W67 projects from a helix of adenylate cyclase 2 from Rhodobacterales, the only aromatic residue in the site studied here. The target also offers hydrophobic V63, A93, M96 and I97, acidic D10, D61 and E64, and a loop running through N56 and N59. Every structure and binding outcome below comes from computation, not experiment.

Target sequence: MTHRLIIADDNAQFLEFVRTVAEGAGWVVTLCADGIELMAILEEMSDPALVLVDINMPNLDGVEVAWKLSDLAESAPARLRFITGGDPSNAIAARMIAKAREQDPGMTLFKPIPIDKLREVLAYEAEMLKEQFS

Starting nanobody: QVQLQESGGGLVQAGGSLRLSCTTSGFTSSIIRVSWFRQAPGEEREFVGAIRRIGGTTYYADSVKGRFTISRDNAKNTFYLQMNSLKTEDTAVYYCAANAEDRLTGRNSYYWGQGTQVTVSS

Computed backbone of the complex, before any changes:
């Protein structure tokens, strides 16, 4: 089963790091530079995917993306996790805002993400995508 | 550093109105978003609504949409939560919080106020 990863972050070097690790683990990766690009994909998405979204991005941030997911006519087949390089309080507030719109994001990833932690998360999420959407 | 203080809480009858204020100090130009949260006794803190400082876009929880309005007054460095058509289930401690960029590091952090009690009697 091919696993899809969509990652949104305004840091191109971080995007390339995640892409390289995920492709090496057999994932098909889509990169987004902001929340507008991410929302465009989520609106038309039909295949299950892991979505990693940075809380802080220009134009449309990750909190706003999570908020807007409940406006979609059909639930996107996505498992969502926030990424942040900032203060842990950002993750707490972001999760409370997402919960208000019935989104239940997974545990937040804190930058910098060690390569072994990223691999562990990808392996776990591959199993969760199979269980939730198969 | 951004600091926040809520005021305007109190006792109000159901169907009534109340306006809360969140006065900010420090580098208020670094504020990205001001949010209101509330916590009823024995419950988890929950989101009420938010406003972006630039552009003024507002977001509301479904339970308050149409009844609550968030606005700002830049001259007073103050954000408001106007609460109309209050219900007993709106009884809670209300907190404002600001997502703001730290000028020195460029990192964003949330800063929390201490809260103000709102009690809605039947």
């Amino acid at each position: 089963m091919t696993h899809r990863l969509i990652i949104a972050d305004d840091n191109a070097q971080f995007l390339e790091f995640v892409r390289t690790v995920a492709e090496g683990a057999g994932w098909v990766v889509t990169l987004c530079a902001d929340g507008i690009e991410l929302m465009a994909i989520l609106e038309e998405m039909s295949d299950p995917a892991l979505v990693l979204v940075d809380i802080n991005m220009p134009n449309l941030d990750g909190v706003e993306v999570a908020w807007k997911l409940s406006d979609l006519a059909e639930s996107a087949p996505a498992r969502l996790r926030f990424i942040t390089g900032g203060d842990p309080s950002n993750a707490i507030a972001a999760r409370m805002i997402a919960k208000a719109r019935e989104q239940d994001p997974g545990m937040t990833l804190f930058k910098p993400i060690p390569i072994d932690k990223l691999r562990e998360v990808l392996a776990y999420e591959a199993e969760m995508l199979k269980e939730q959407f198969s | 550093q951004v600091q926040l203080q809520e005021s305007g809480g109190g006792l109000v009858q159901a169907g009534g109105s109340l306006r809360l204020s969140c006065t900010t100090s420090g580098f208020t130009s670094s504020i990205i978003r001001v949010s209101w949260f509330r916590q009823a006794p024995g419950e988890e803190r929950e989101f009420v609504g938010a406003i972006r400082r630039i552009g003024g876009t507002t977001y509301y929880a479904d339970s308050v949409k149409g009844r609550f309005t968030i606005s700002r007054d830049n001259a007073k460095n103050t954000f408001y939560l106007q609460m109309n058509s209050l219900k007993t289930e709106d009884t809670a401690v209300y907190y404002c919080a600001a997502n703001a960029e730290d000028r020195l590091t460029g990192r964003n952090s949330y800063y929390w106020g201490q809260g103000t009690q709102v009690t809605v009697s039947s």

Numbering is sequential along each chain, not an antibody scheme. Initially, the binder's framework residues F37, R45, F47 and W112 cover the hydrophobic helix surface, while its R33 and R52 pair with target acids. Each mutant is built on and compared with the reference, the best design so far.

## Mutant 1: CDR1 and CDR3

What does S35R+S109F+Y110I do?

Result: It is predicted to destabilize the complex. Binder Y110 rests against target N90 and A93, with backbone hydrogen bonds to S89 and N90, while both serines only graze the surface. The mutant has no reliable pose, so lost ring packing and added bulk both remain possible causes.

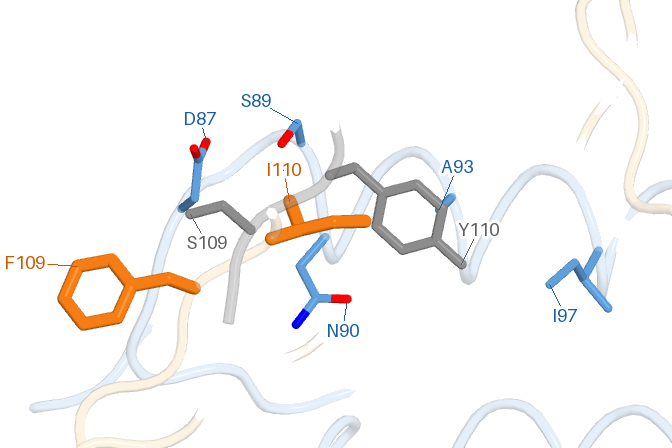
Y110I and S109F near target S89, N90 and A93, with old side chains gray, new ones orange and target residues blue. Dashes in these pictures mark polar contacts in a single prediction; a bond that most other predictions lack is treated as absent in the text.

## Mutant 2: Position 103

How does R103V, in CDR3, fare?

Result: This change is predicted to stabilize the complex and joins the reference. Neither side chain keeps a target contact, but binder R107 gains a hydrogen bond to the target's G85 backbone, suggesting an indirect effect on the loop.

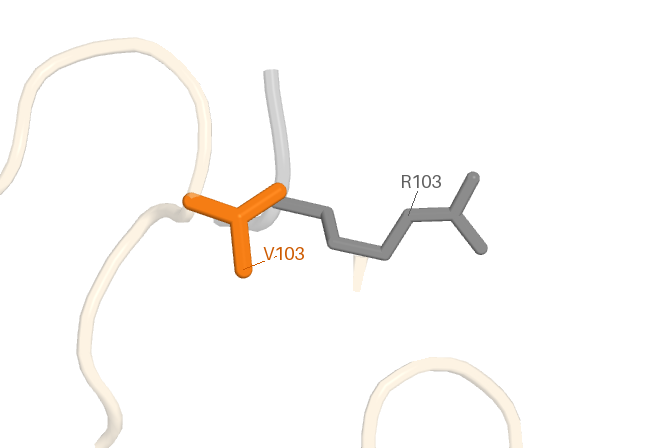
R103V, with no target residue near enough to draw.

## Mutant 3: Positions 59, 107 and 108

What about Y59V+R107Q+N108L?

Result: Strong destabilization is predicted. In the reference, CDR2's Y59 hydrogen-bonds to target E64 and leans on W67, while CDR3's R107 and N108 bond to target G85 and N56, respectively. Those bonds may be lost, but no dependable pose emerges to check.

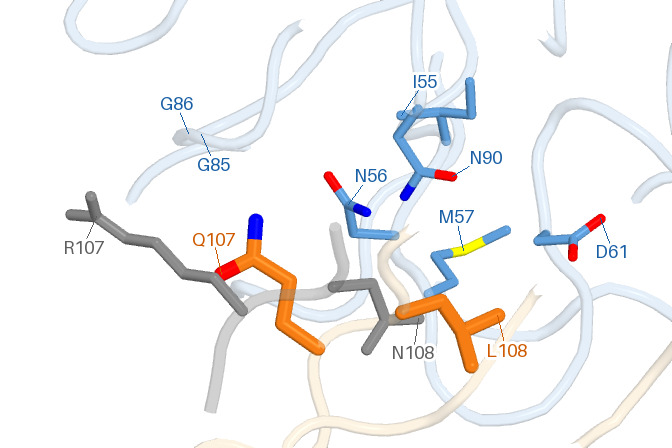
N108L and R107Q near target N56, G85 and N90.

## Mutant 4: Phenylalanine at 52

What happens with R52F in CDR2?

Result: The swap is predicted to destabilize the complex. Binder R52 forms a salt bridge with target E64, which phenylalanine cannot do. That is a plausible cause, though the new pose is uncertain.

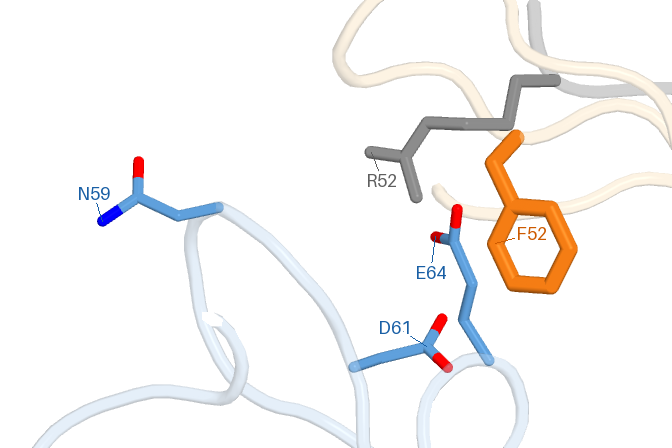
R52F beside target N59, D61 and E64.

## Mutant 5: Positions 52, 99 and 108

How does R52Y+N99H+N108T compare?

Result: The trio is predicted to destabilize the complex, and its placement is unresolved. Tyrosine also lacks the charge to pair with target E64, and threonine may miss binder N108's hydrogen bond to target N56. Binder N99 has little contact to lose.

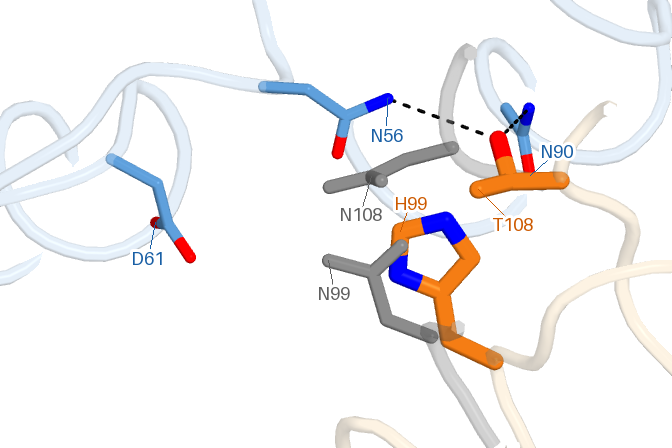
N108T and N99H near target N56, D61 and N90.

## Mutant 6: All three CDRs

What follows from R33S+A50D+E101R?

Result: Together they are predicted to stabilize the complex, and all are kept. Binder position 33 gives up its salt bridge to target D61, but two previously idle positions engage. D50 meets target V63, and binder R101 lies against target N59 and hydrogen-bonds to the L60 backbone.

The pose shifts, adding salt bridges from binder E44 and D62 to target K99 and the target's own R101. Binder R107 leaves target G85 and now pairs with D10. Reversing the charge at 101 may suit this acidic region, but no single change can take the credit.

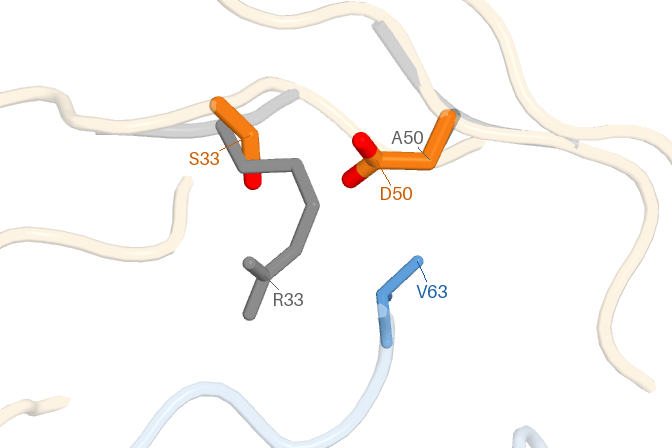
R33S and A50D near target V63, with the old binder laid onto the new pose.

## Mutant 7: Positions 59, 106 and 107

Where does Y59M+G106S+R107N lead?

Result: It is predicted to destabilize the complex sharply. In the reference, binder Y59 covers target V63 and W67, G106 bonds backbone to backbone with target N59, and R107 reaches target D10. Asparagine cannot keep that salt bridge, though without a trustworthy pose the cause stays open.

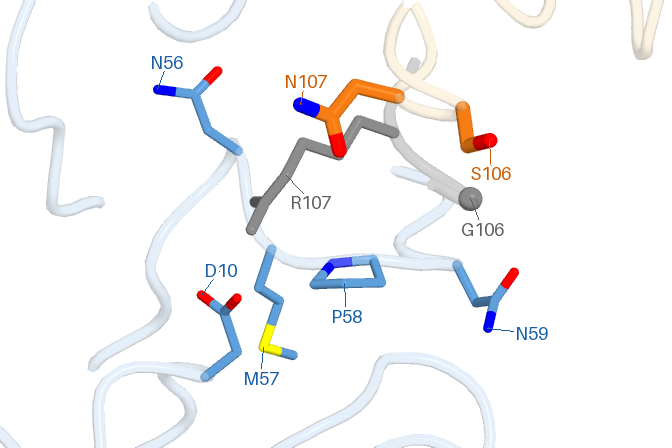
R107N and G106S laid onto the reference pose, near target D10, P58 and N59.

## Mutant 8: Tryptophan at 107

What does R107W do alone?

Result: Destabilization is predicted. Tryptophan lies along target N56, M57 and P58, but offers D10 a hydrogen bond in place of a salt bridge. Binder R101 and G106 also lose their hold on the target loop, so arginine may supply both charge and a shape its neighbors can accommodate.

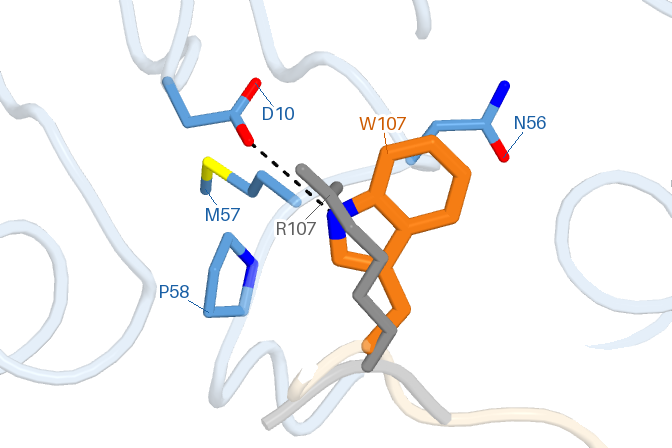
R107W against target D10, N56, M57 and P58.

## Mutant 9: Positions 52, 59 and 109

How does R52Q+Y59R+S109F turn out?

Result: This set is predicted to destabilize the complex greatly, leaving no clear pose. Likely costs are binder R52's salt bridges to target D61 and E64, and the Y59 ring's fit against target V63 and W67.

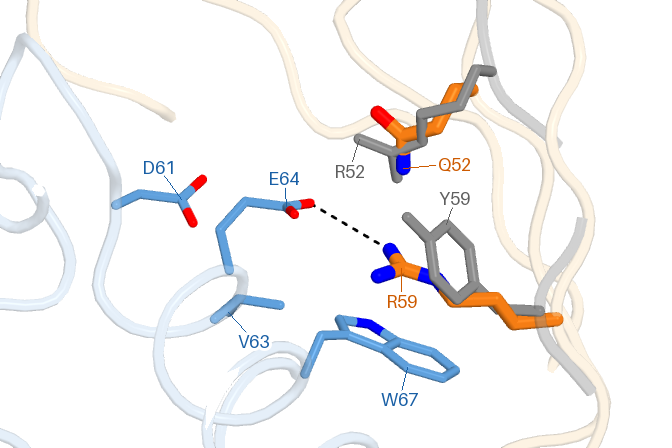
Y59R and R52Q near target D61, V63, E64 and W67.

## Mutant 10: Positions 50, 52 and 101

What comes of D50M+R52H+R101H?

Result: The complex is predicted to be much less stable. In a shifted pose, binder M50 touches target D61, V63 and E64, while H52 hydrogen-bonds to target N59 and E64. However, R52's salt bridges vanish, and binder H101 touches target P58 instead of N59 and L60. The new contacts apparently cannot replace those lost.

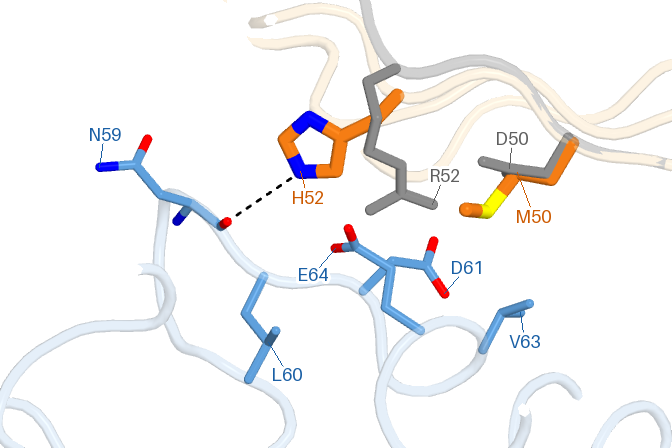
R52H and D50M near target N59, D61, V63 and E64, with the old binder laid onto the new pose.

## Mutant 11: Methionine, asparagine and histidine

And Y59M+R107N+N108H?

Result: These changes are predicted to destabilize the complex severely. Besides the ring at 59 and the charge at 107, they replace binder N108, which hydrogen-bonds to the target's L60 backbone. No credible pose shows which matters most.

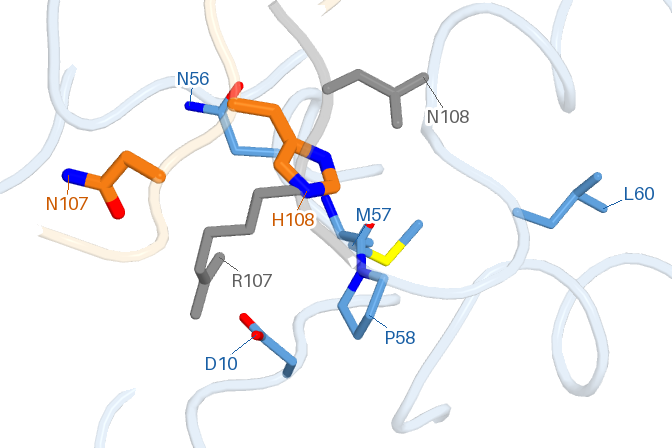
N108H and R107N near target D10, N56 and L60.

## Mutant 12: Aspartate at 59

What is the effect of Y59D?

Result: On its own, it is predicted to destabilize the complex strongly. The pose is uncertain, but aspartate would put a charge beside hydrophobic target V63 and W67 and might repel target E64.

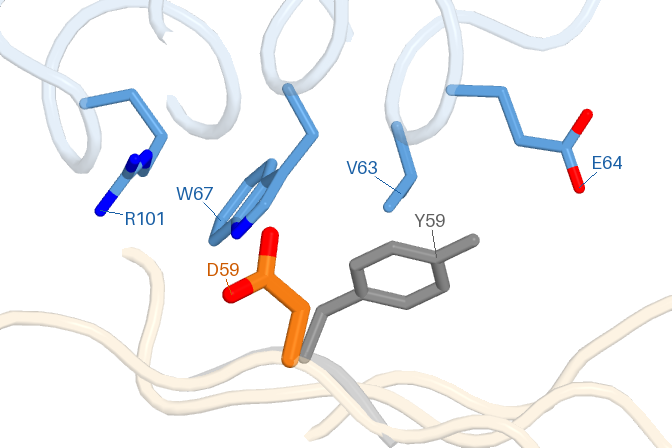
Y59D laid onto the reference pose, near target V63, E64 and W67.

## Mutant 13: Valine at 59

What is the effect of Y59V?

Result: Valine is predicted to destabilize the complex, though less than aspartate. It still touches target W67 but loses V63, suggesting that this position needs size as well as hydrophobicity.

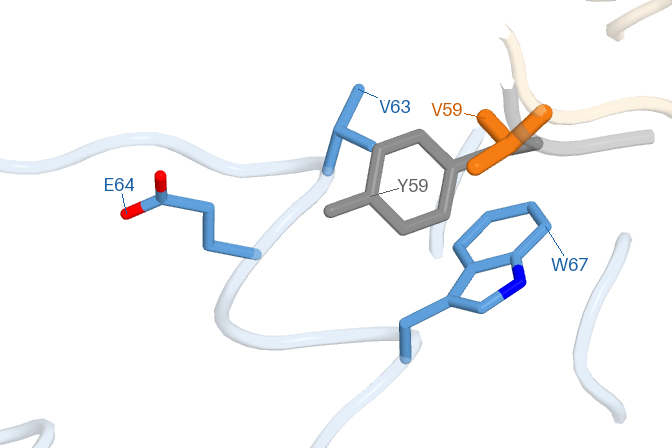
Y59V beside target V63, E64 and W67.

## Mutant 14: Positions 32, 99 and 110

How does I32F+N99D+Y110W fare?

Result: The combination is predicted to stabilize the complex and becomes the reference. In CDR1, F32 presses against target D61, which isoleucine only brushes. Binder W110 spans target N90, A93 and I97, with a backbone hydrogen bond to N90, where tyrosine meets only A93. Binder D99 makes no lasting contact. The larger rings may fill the interface better, but neither is tested alone.

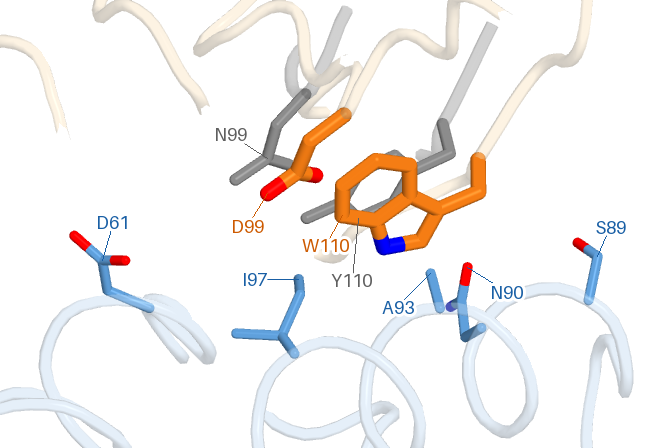
Y110W and N99D near target D61, N90, A93 and I97.

## Mutant 15: Positions 32, 106 and 107

What does F32Y+G106L+R107G bring?

Result: A large destabilization is predicted. Binder Y32 adds a hydrogen bond to target D61, but L106 and G107 only skim the target loop. Losing the bonds to target D10, N56 and N59 probably outweighs that gain, and binder W112 also leaves target M96.

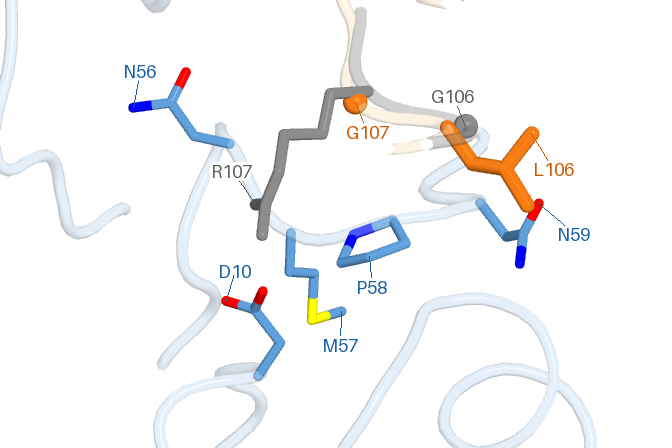
R107G and G106L near target D10, N56, P58 and N59.

## Mutant 16: Glutamate at 52

What if R52E reverses the charge?

Result: The reversal is predicted to destabilize the complex markedly. No convincing pose emerges, but the salt bridge to target D61 would presumably give way to repulsion between acids.

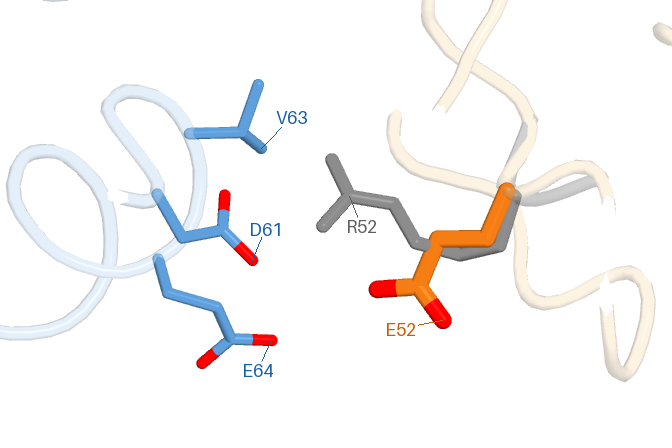
R52E laid onto the reference pose, near target D61, V63 and E64.

## Mutant 17: Positions 101, 107 and 108

How does R101L+R107N+N108L compare?

Result: It is predicted to destabilize the complex heavily, with no settled pose. Leucine side chains cannot hydrogen-bond to the target's L60 backbone as binder R101 and N108 do, and asparagine lacks the charge for target D10. All three losses may contribute.

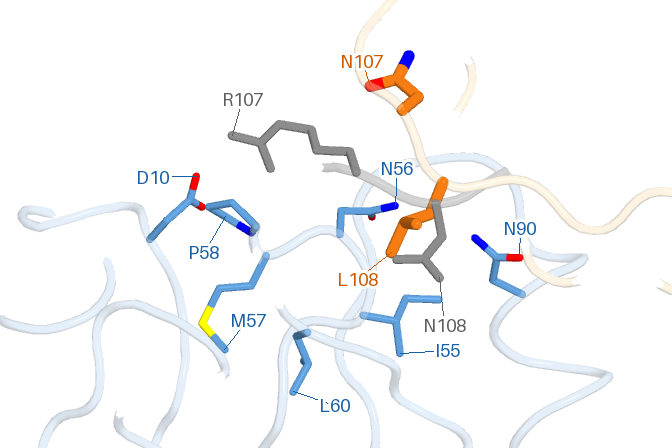
N108L and R107N near target D10, N56, L60 and N90.

## What this target wants

The best design is mutant 14, carrying I32F+R33S+A50D+N99D+E101R+R103V+Y110W. Its interface is confidently modelled, and its complex is predicted to be far more stable than the starting one.

Final sequence: QVQLQESGGGLVQAGGSLRLSCTTSGFTSSIFSVSWFRQAPGEEREFVGDIRRIGGTTYYADSVKGRFTISRDNAKNTFYLQMNSLKTEDTAVYYCAADARDVLTGRNSWYWGQGTQVTVSS

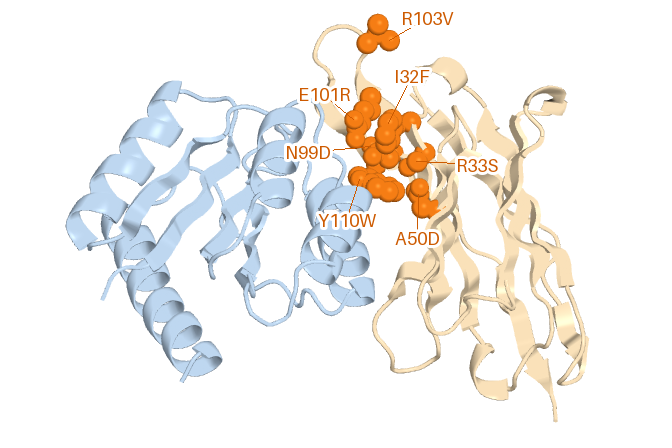
The final complex, with the target pale blue, the binder pale orange and side chains changed from the start as orange spheres.

The predictions favor arginine at binder positions 52 and 107, facing target D61 and D10. Along the target's N56 to L60 loop, they favor partners for its backbone: binder R101, G106, R107 and N108, although only 107 is tested alone.

On the helices, they favor large rings: binder Y59 over target V63 and W67, and probably W110 over target A93 and I97. Binder F37, R45, F47 and W112 cover the surface around target M96 and I97, but are never varied.

They weigh against acids at binder positions 52 and 59, a small side chain at 59, neutral replacements for R52 or R107, and stripping CDR3 of its hydrogen bonds to the target loop.